What stands out where this binder meets its target? A lone acid. The target's contact surface is mostly greasy, and a single glutamate sits at its edge, ready to pair with a positive charge. The target is a SWIM-type domain-containing protein from a Clostridiaceae bacterium, and its sequence, which may be one domain of the whole, is this: MILNIKLNEIQELATNGKAYAEGRQFFTDGYIREMIYDAAKKQYQARIYDPETGDAITTITVNKQGRPIHASCSCDDFKQFVGCCSHLVASMLLAESTEINPGKKKI

What is set against it? A nanobody, a single antibody domain that reaches its target mainly through three loops, CDR1, CDR2 and CDR3. The starting sequence is: DVQLVESGGGLVQPGGSLRLSCAASESITDLDTMAWYRQGPGEQRELVAVIMRGNLLHYADSVKGRFTISRDNAKNMVYLLMSNLRPEDTAVYYCNRKRGEPWGQGTQVTVSS

Predicted complex (target, then binder):
């Protein structure tokens, strides 16, 4: 499963430029420790290592076309500020660039 | 500044439903991120639901599965459909957008038997 989203859309969904930049850093540095696609829920689930806040858990639910329709993160920034946090940015970047096999754990 | 006016609140029994409306004074587009917040008695304002570009949605855990955010850009409206209401949902509800606008007066929702 590949997330159906454009890179400029991910940048615009981020809370701000800092969230986008940090999300790209998590993606490029390999801090996404696990990602699975749960086909029954149509949902990506990921664990991101964040040295400042501890592990964050992201979920991204998609429609039949693979477009994101719901997103969530366990981190305090996501609960406090409107927009996609750095963890969701990183998760979207990985899910957009890499096929994730359904029903299996791990990247 | 965009003015935002909330309406549709009221008194409802537990398990009931309400639809809140947020009217914007000028165009909102599918590129805007819009949100509903609520503030209960003696509490800080908390985020309830968000609709982002491309209609990407987020809900607070306390309302997930019960509330639905939507928008109608042609009418400059954002909605919050609330189902299976609980006494804990009692609050003044406000809408706003990501870049921030002056807060409106909100609309009171009271859930009581």
């Amino acid at each position: 499963m590949i997330l159906n989203i454009k890179l400029n859309e991910i940048q615009e969904l981020a809370t701000n430029g800092k969230a986008y930049a940090e999300g790209r850093q998590f993606f490029t540095d390999g801090y996404i420790r696990e990602m699975i696609y749960d086909a029954a829920k149509k949902q990506y689930q990921a664990r991101i290592y964040d040295p400042e806040t501890g592990d964050a858990i992201t979920t991204i639910t998609v429609n039949k076309q693979g477009r994101p329709i719901h997103a969530s993160c366990s981190c305090d920034d996501f609960k406090q500020f409107v927009g996609c946090c750095s963890h969701l940015v990183a998760s979207m970047l990985l899910a957009e660039s890499t096929e994730i096999n359904p029903g299996k754990k791990k990247i | 500044d965009v003015q935002l006016v909330e309406s549709g609140g009221g008194l409802v029994q537990p398990g009931g439903s309400l639809r809140l409306s947020c009217a914007a004074s000028e165009s909102i587009t599918d590129l805007d991120t819009m949100a509903w917040y609520r503030q209960g008695p003696g509490e800080q304002r908390e985020l309830v639901a968000v609709i982002m570009r491309g209609n990407l949605l987020h809900y607070a855990d306390s309302v997930k599965g019960r509330f639905t955010i939507s928008r109608d850009n042609a009418k400059n409206m954002v909605y919050l459909l609330m189902s299976n209401l609980r006494p804990e949902d009692t609050a003044v509800y406000y809408c706003n957008r990501k870049r921030g606008e002056p807060w409106g007066q909100g609309t009171q929702v009271t859930v009581s038997s």

How far can the answers below be trusted? Structures and outcomes alike are computed, so every change in binding is a prediction and not a measurement. Residues are numbered sequentially along each chain, not by an antibody scheme.

Where does the starting design make contact? Mostly through CDR2. Binder R53 forms a salt bridge with the target's glutamate, E12. Binder L56 sits among the target's L13, P68, I69, H70 and A71, while L57 pairs backbone to backbone with I69 and A71. Binder M52, H58 and Y59 add contacts nearby, as do T33 in CDR1 and K98 in CDR3. This design is the first reference. Each round makes one substitution in the reference, and a variant replaces it only when predicted to bind better.

I need a binder at least as good as the reference. Does the K98V variant clear that bar?

Yes, it is predicted to match it, though the reference stays as it is. In CDR3, the lysine's side chain hydrogen-bonds to the backbone of the target's A14 and T15 and lies against T15 and V82. Valine keeps only V82. The modelled pose shifts, and binder L47, V50 and M52 now meet the target's F81, while T33 loses V82 and H58 loses F78. The new greasy contacts may offset the lost polar ones.

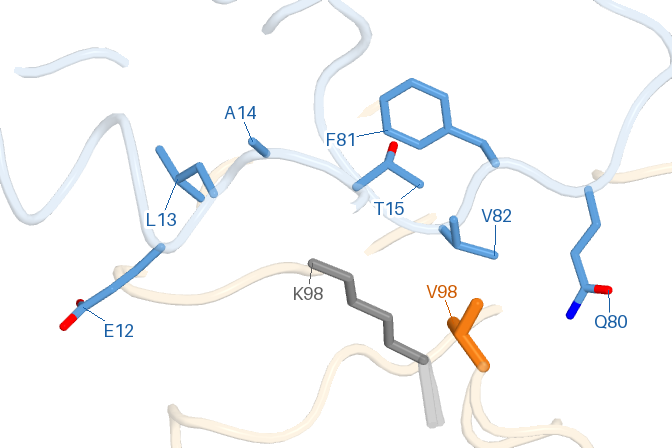
K98V, with the old side chain in gray, the new one in orange and the target's E12, L13, A14, T15, Q80, F81 and V82 in blue. These views use one predicted model apiece and draw its polar contacts as dashes; only those that persist from model to model count as bonds in the text.

Would L56E make the binder better?

Probably not; it looks far worse, and the reference stands. Leucine 56, in the middle of CDR2, is surrounded by the target's L13, P68, I69, H70 and A71. With glutamate there, the model no longer settles on a reliable pose, so new contacts can't be read. A likely reason is that a charged side chain is poorly suited to such a largely nonpolar setting.

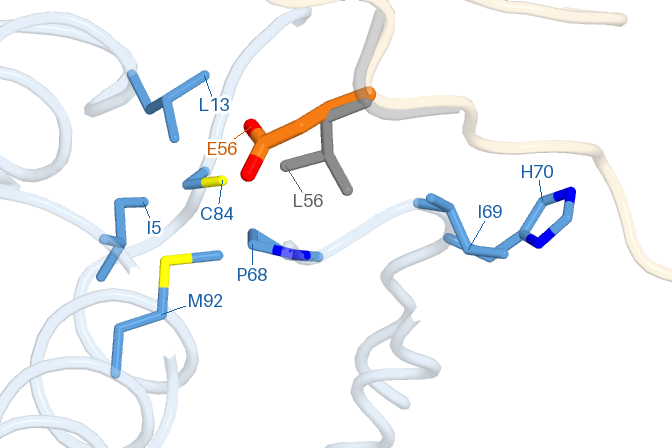
L56E, laid onto the earlier design's pose, with the target's I5, L13, P68, I69, H70, C84 and M92.

With A35R, is binding to the target tightened or loosened?

Loosened, by a large margin in the prediction, so the substitution is dropped. A35 lies at the end of CDR1 and has only a glancing contact with the target's V82. Arginine leaves the model without a dependable pose. The small alanine contributes little contact of its own, so the trouble probably comes from what is added: a long, charged side chain where there was a tiny one.

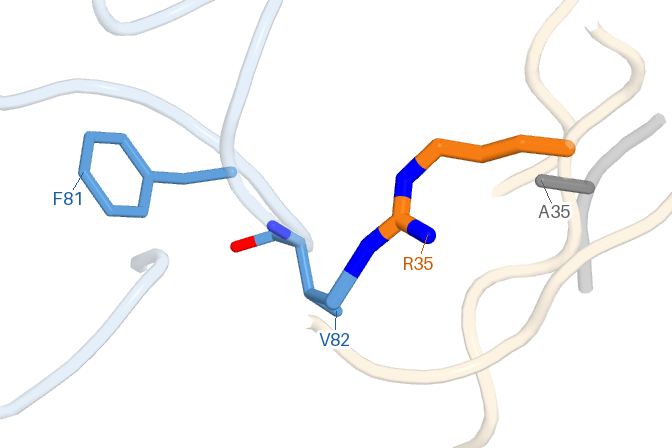
A35R, with the target's F81 and V82.

Tell me whether V50S affects how the binder binds the target.

It seems to: predicted binding improves, and V50S is carried into the reference. Residue 50, at the start of CDR2, makes only slight contact with the target's V82, both as valine and as serine. The visible change is elsewhere: the side chain of binder K98 now bonds to the backbone of E12 instead of T15, and keeps its bond to A14. That is an exchange rather than a clear gain, so the contacts don't really explain the improvement.

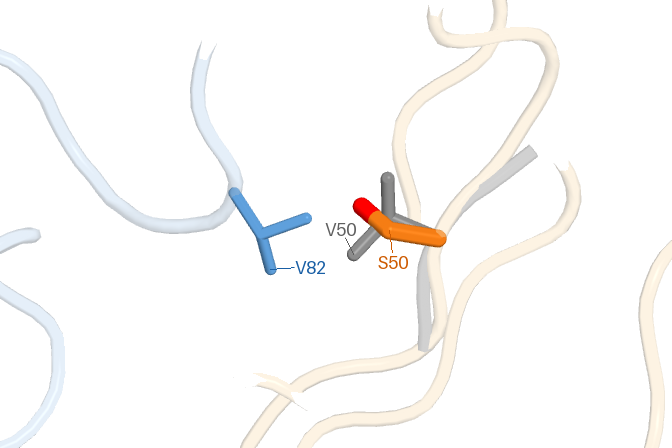
V50S, with the target's V82.

Would you please tell me where the K98Y variant stands relative to the reference in terms of binding the target?

Behind the reference, by prediction, so lysine stays. In the current reference, K98 bonds to the backbone of the target's E12 and A14 and rests against T15 and V82. Tyrosine holds no steady contact with the target at all. Since valine came out level here in the first round, losing the lysine's bonds may not be the whole problem; the bulk of the aromatic ring is a plausible culprit.

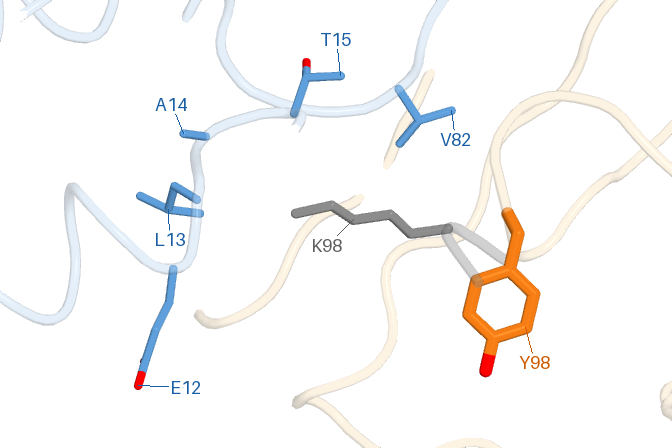
K98Y, with the target's E12, L13, A14, T15 and V82.

Does L57T make this binder a better binder?

No, a worse one, according to the prediction, and the reference is unchanged. L57, in CDR2, pairs through its backbone with the target's I69 and A71 and lays its side chain against H70. Threonine keeps the backbone pairing, and its side chain adds hydrogen bonds to H70 and to the backbone of I69. But the leucine's packing against H70 goes, and so does that of neighboring Y59. Here greasy contact seems to be worth more than the extra polar bonds.

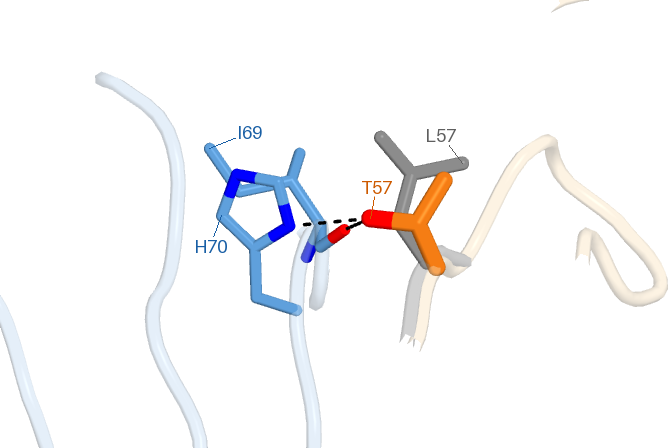
L57T, with the target's I69 and H70.

I need a binder at least as good as the reference. Does the K98G variant clear that bar?

Yes, it is expected to match it, but with no gain it isn't carried forward. Glycine has no side chain to replace the lysine's bonds to the backbone of the target's E12 and A14, and it only grazes V82. Binder H58 also loses its hydrogen bond to the backbone of A71. That so much contact can go at so little predicted cost suggests the lysine's bonds contribute modestly.

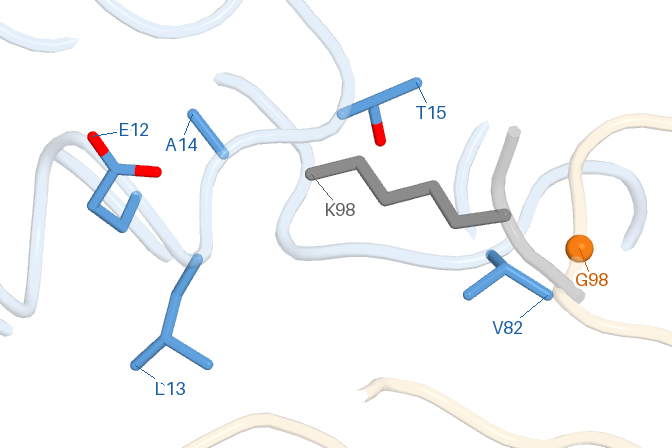
K98G, with the target's E12, L13, A14, T15 and V82.

Would Y59F make the binder better?

Probably not; it looks unchanged, and the reference keeps its tyrosine. Y59, near the end of CDR2, lies against the target's H70. Phenylalanine does the same. The two side chains differ only by a hydroxyl group, which apparently does little for binding here.

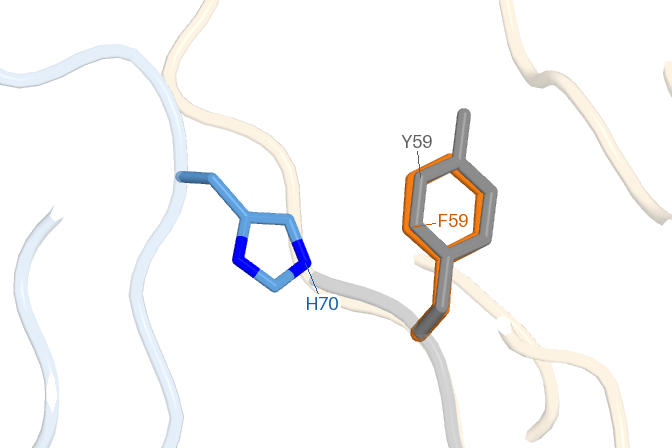
Y59F, with the target's H70.

With T33D, is binding to the target tightened or loosened?

Tightened, by the look of the prediction, and T33D joins V50S in the reference. The contacts give no reason why. T33, in CDR1, rests against the target's V82, whereas aspartate makes only faint contact with V82 and E12. Two acids near each other would, if anything, be expected to repel, so this gain is best taken as an unexplained result.

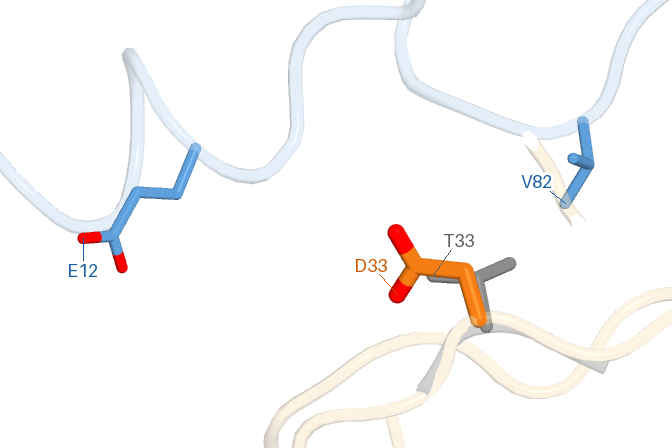
T33D, with the target's E12 and V82.

Tell me whether K98Y, now tried beside D33, affects how the binder binds the target.

It seems to: predicted binding weakens, this time by a lot, and lysine stays again. As before, tyrosine gives up the bonds to the backbone of the target's E12 and A14, along with the contacts to T15 and V82, and finds no steady replacement. A bulky ring still looks like a poor fit at this position. Why the loss is larger than in the earlier round, the contacts don't say.

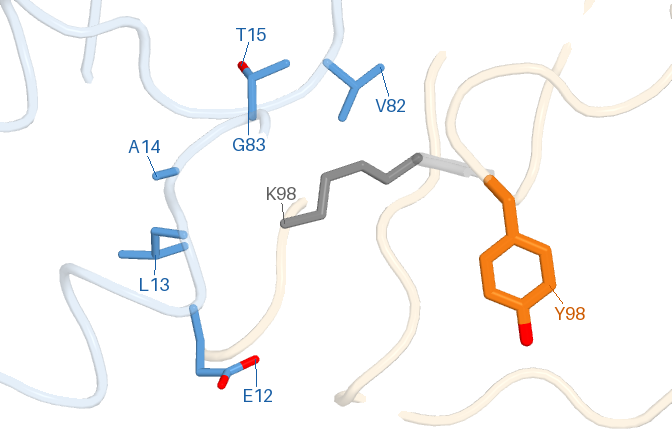
K98Y in the T33D background, with the target's E12, L13, A14, T15, V82 and G83.

Would you please tell me where the H58M variant stands relative to the reference in terms of binding the target?

Far ahead of the reference, by prediction, and H58M is carried forward. H58, in CDR2, bonds to the backbone of the target's A71 and touches F78. Methionine gives up that bond but nestles against A71, F78, G83 and C84. Binder L47 also gains contact with F81 and V82, and M52 with V82. A nonpolar side chain probably suits this largely greasy patch better than a polar histidine.

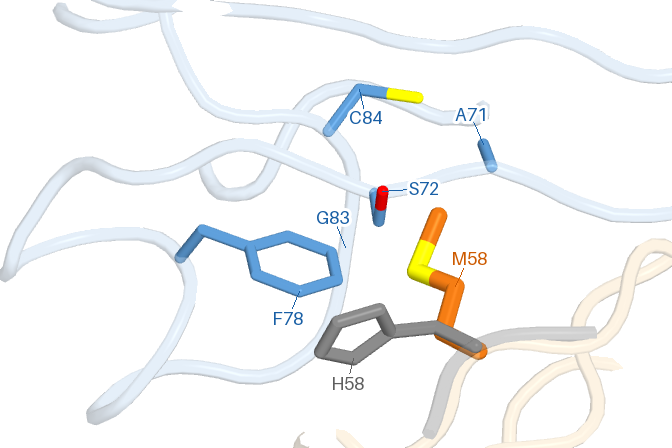
H58M, with the target's A71, S72, F78, G83 and C84.

Does N55I make this binder a better binder?

No, a worse one, as far as the prediction goes, so asparagine stays. N55, in CDR2, has only a light touch on the target's I69, and isoleucine does press against it more fully. Yet its neighbors pay: M52 loses contact with V82, R53 loses its packing against E12, and L56 loses A71. The new greasy contact seems not to make up for that disturbance.

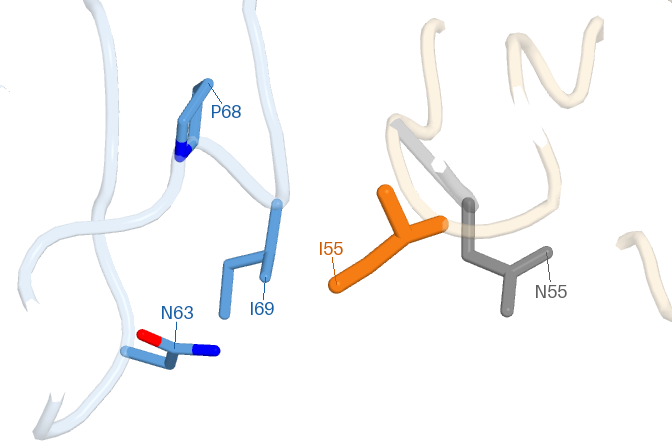
N55I, with the target's N63, P68 and I69.

I need a binder at least as good as the reference. Does the S50Q variant clear that bar?

Yes, it is predicted to match it, though serine remains in the reference. Where S50 only skims the target's V82, the longer glutamine lies against it and hydrogen-bonds to the backbone of G83. More contact, then, but no better predicted binding. One possible reason is that pinning down a flexible side chain costs about as much as the new contacts return.

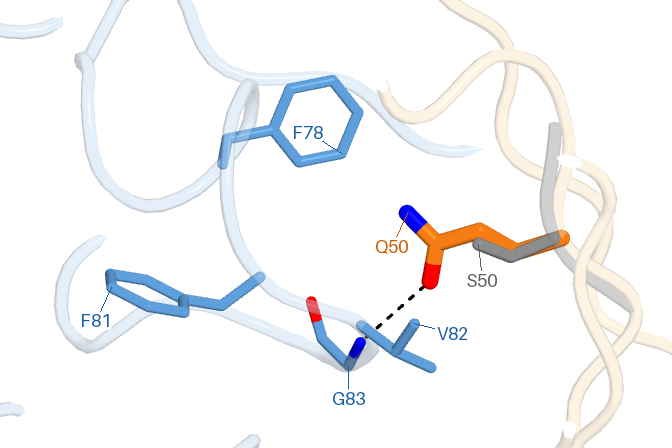
S50Q, with the target's F78, F81, V82 and G83.

Would Y59H make the binder better?

Probably not; it looks unchanged, and the reference stays put. Histidine gives up the tyrosine's contact with the target's H70 and only brushes F78. With phenylalanine also level here, the side chain at position 59 appears to matter little, at least among these three aromatic residues.

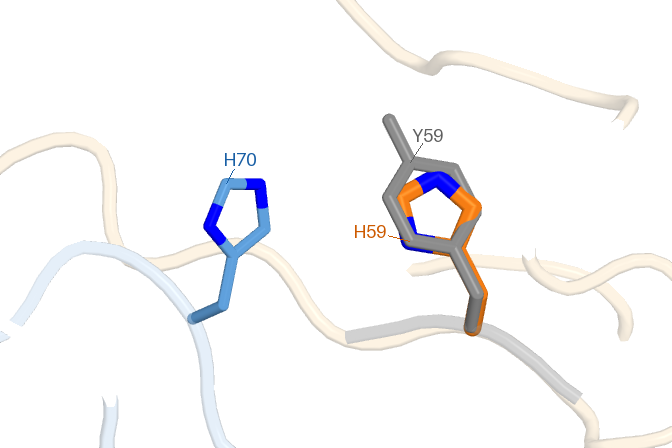
Y59H, with the target's H70.

With L56Y, is binding to the target tightened or loosened?

Loosened, and heavily, in the prediction, so L56 stays. The leucine's neighbors are still the target's L13, P68, I69, H70 and A71, and with tyrosine the model again fails to find a pose it can stand behind. Tyrosine is uncharged, so charge can't be the only thing this spot rejects. Its larger size, its hydroxyl group or both may be at fault.

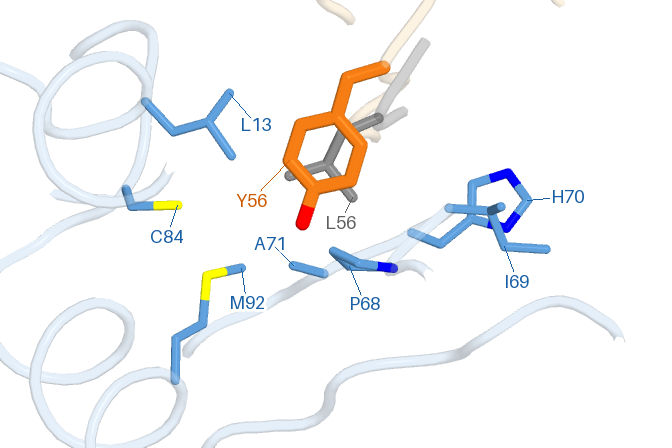
L56Y, with the target's L13, P68, I69, H70, A71, C84 and M92.

Tell me whether M52F affects how the binder binds the target.

It seems to: predicted binding weakens, and methionine is kept. M52, in CDR2, touches the target's L13, V82 and G83, and phenylalanine touches the same three. What is lost is next door, where L56 no longer reaches A71. The stiffer aromatic ring may fit less easily beside that leucine.

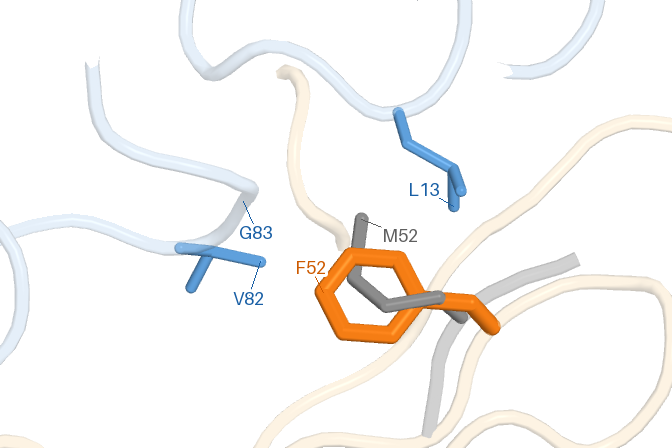
M52F, with the target's L13, V82 and G83.

So which design comes out best? The reference that carries V50S, T33D and H58M together, predicted to bind far better than the start. Its sequence is: DVQLVESGGGLVQPGGSLRLSCAASESITDLDDMAWYRQGPGEQRELVASIMRGNLLMYADSVKGRFTISRDNAKNMVYLLMSNLRPEDTAVYYCNRKRGEPWGQGTQVTVSS

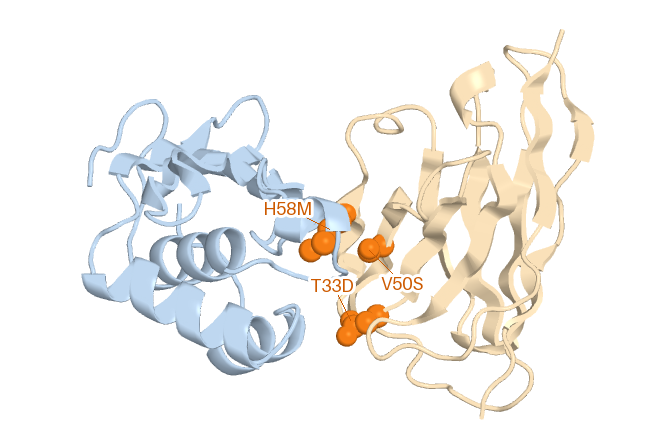
The whole final complex, with the target in pale blue, the binder in pale orange and the side chains that differ from the start as orange spheres.

What, then, does this target want from a binder? The predictions favor a greasy CDR2 with one well-placed positive charge. Position 56 carries the most: it calls for leucine, and both an acid and a tyrosine are predicted to be ruinous. Position 57 also favors leucine over threonine, even though threonine keeps the backbone pairing. Position 58 favors methionine against the target's A71, F78, G83 and C84, and position 52 favors methionine over phenylalanine. R53 keeps its salt bridge to E12 throughout the best design, which makes it sensible to retain, though no round tests it.

Where is there freedom? Position 59 accepts tyrosine, phenylalanine or histidine. Position 98 accepts lysine, glycine or, in the starting design, valine, but tyrosine fares badly both times. Serine is favored over valine at position 50, with glutamine level with serine, and aspartate over threonine at position 33, though the contacts explain neither preference.

And what is best avoided? Arginine at position 35, isoleucine at position 55, and any assumption that more contacts mean tighter binding: several substitutions here add contacts and are still predicted to gain nothing or to lose ground.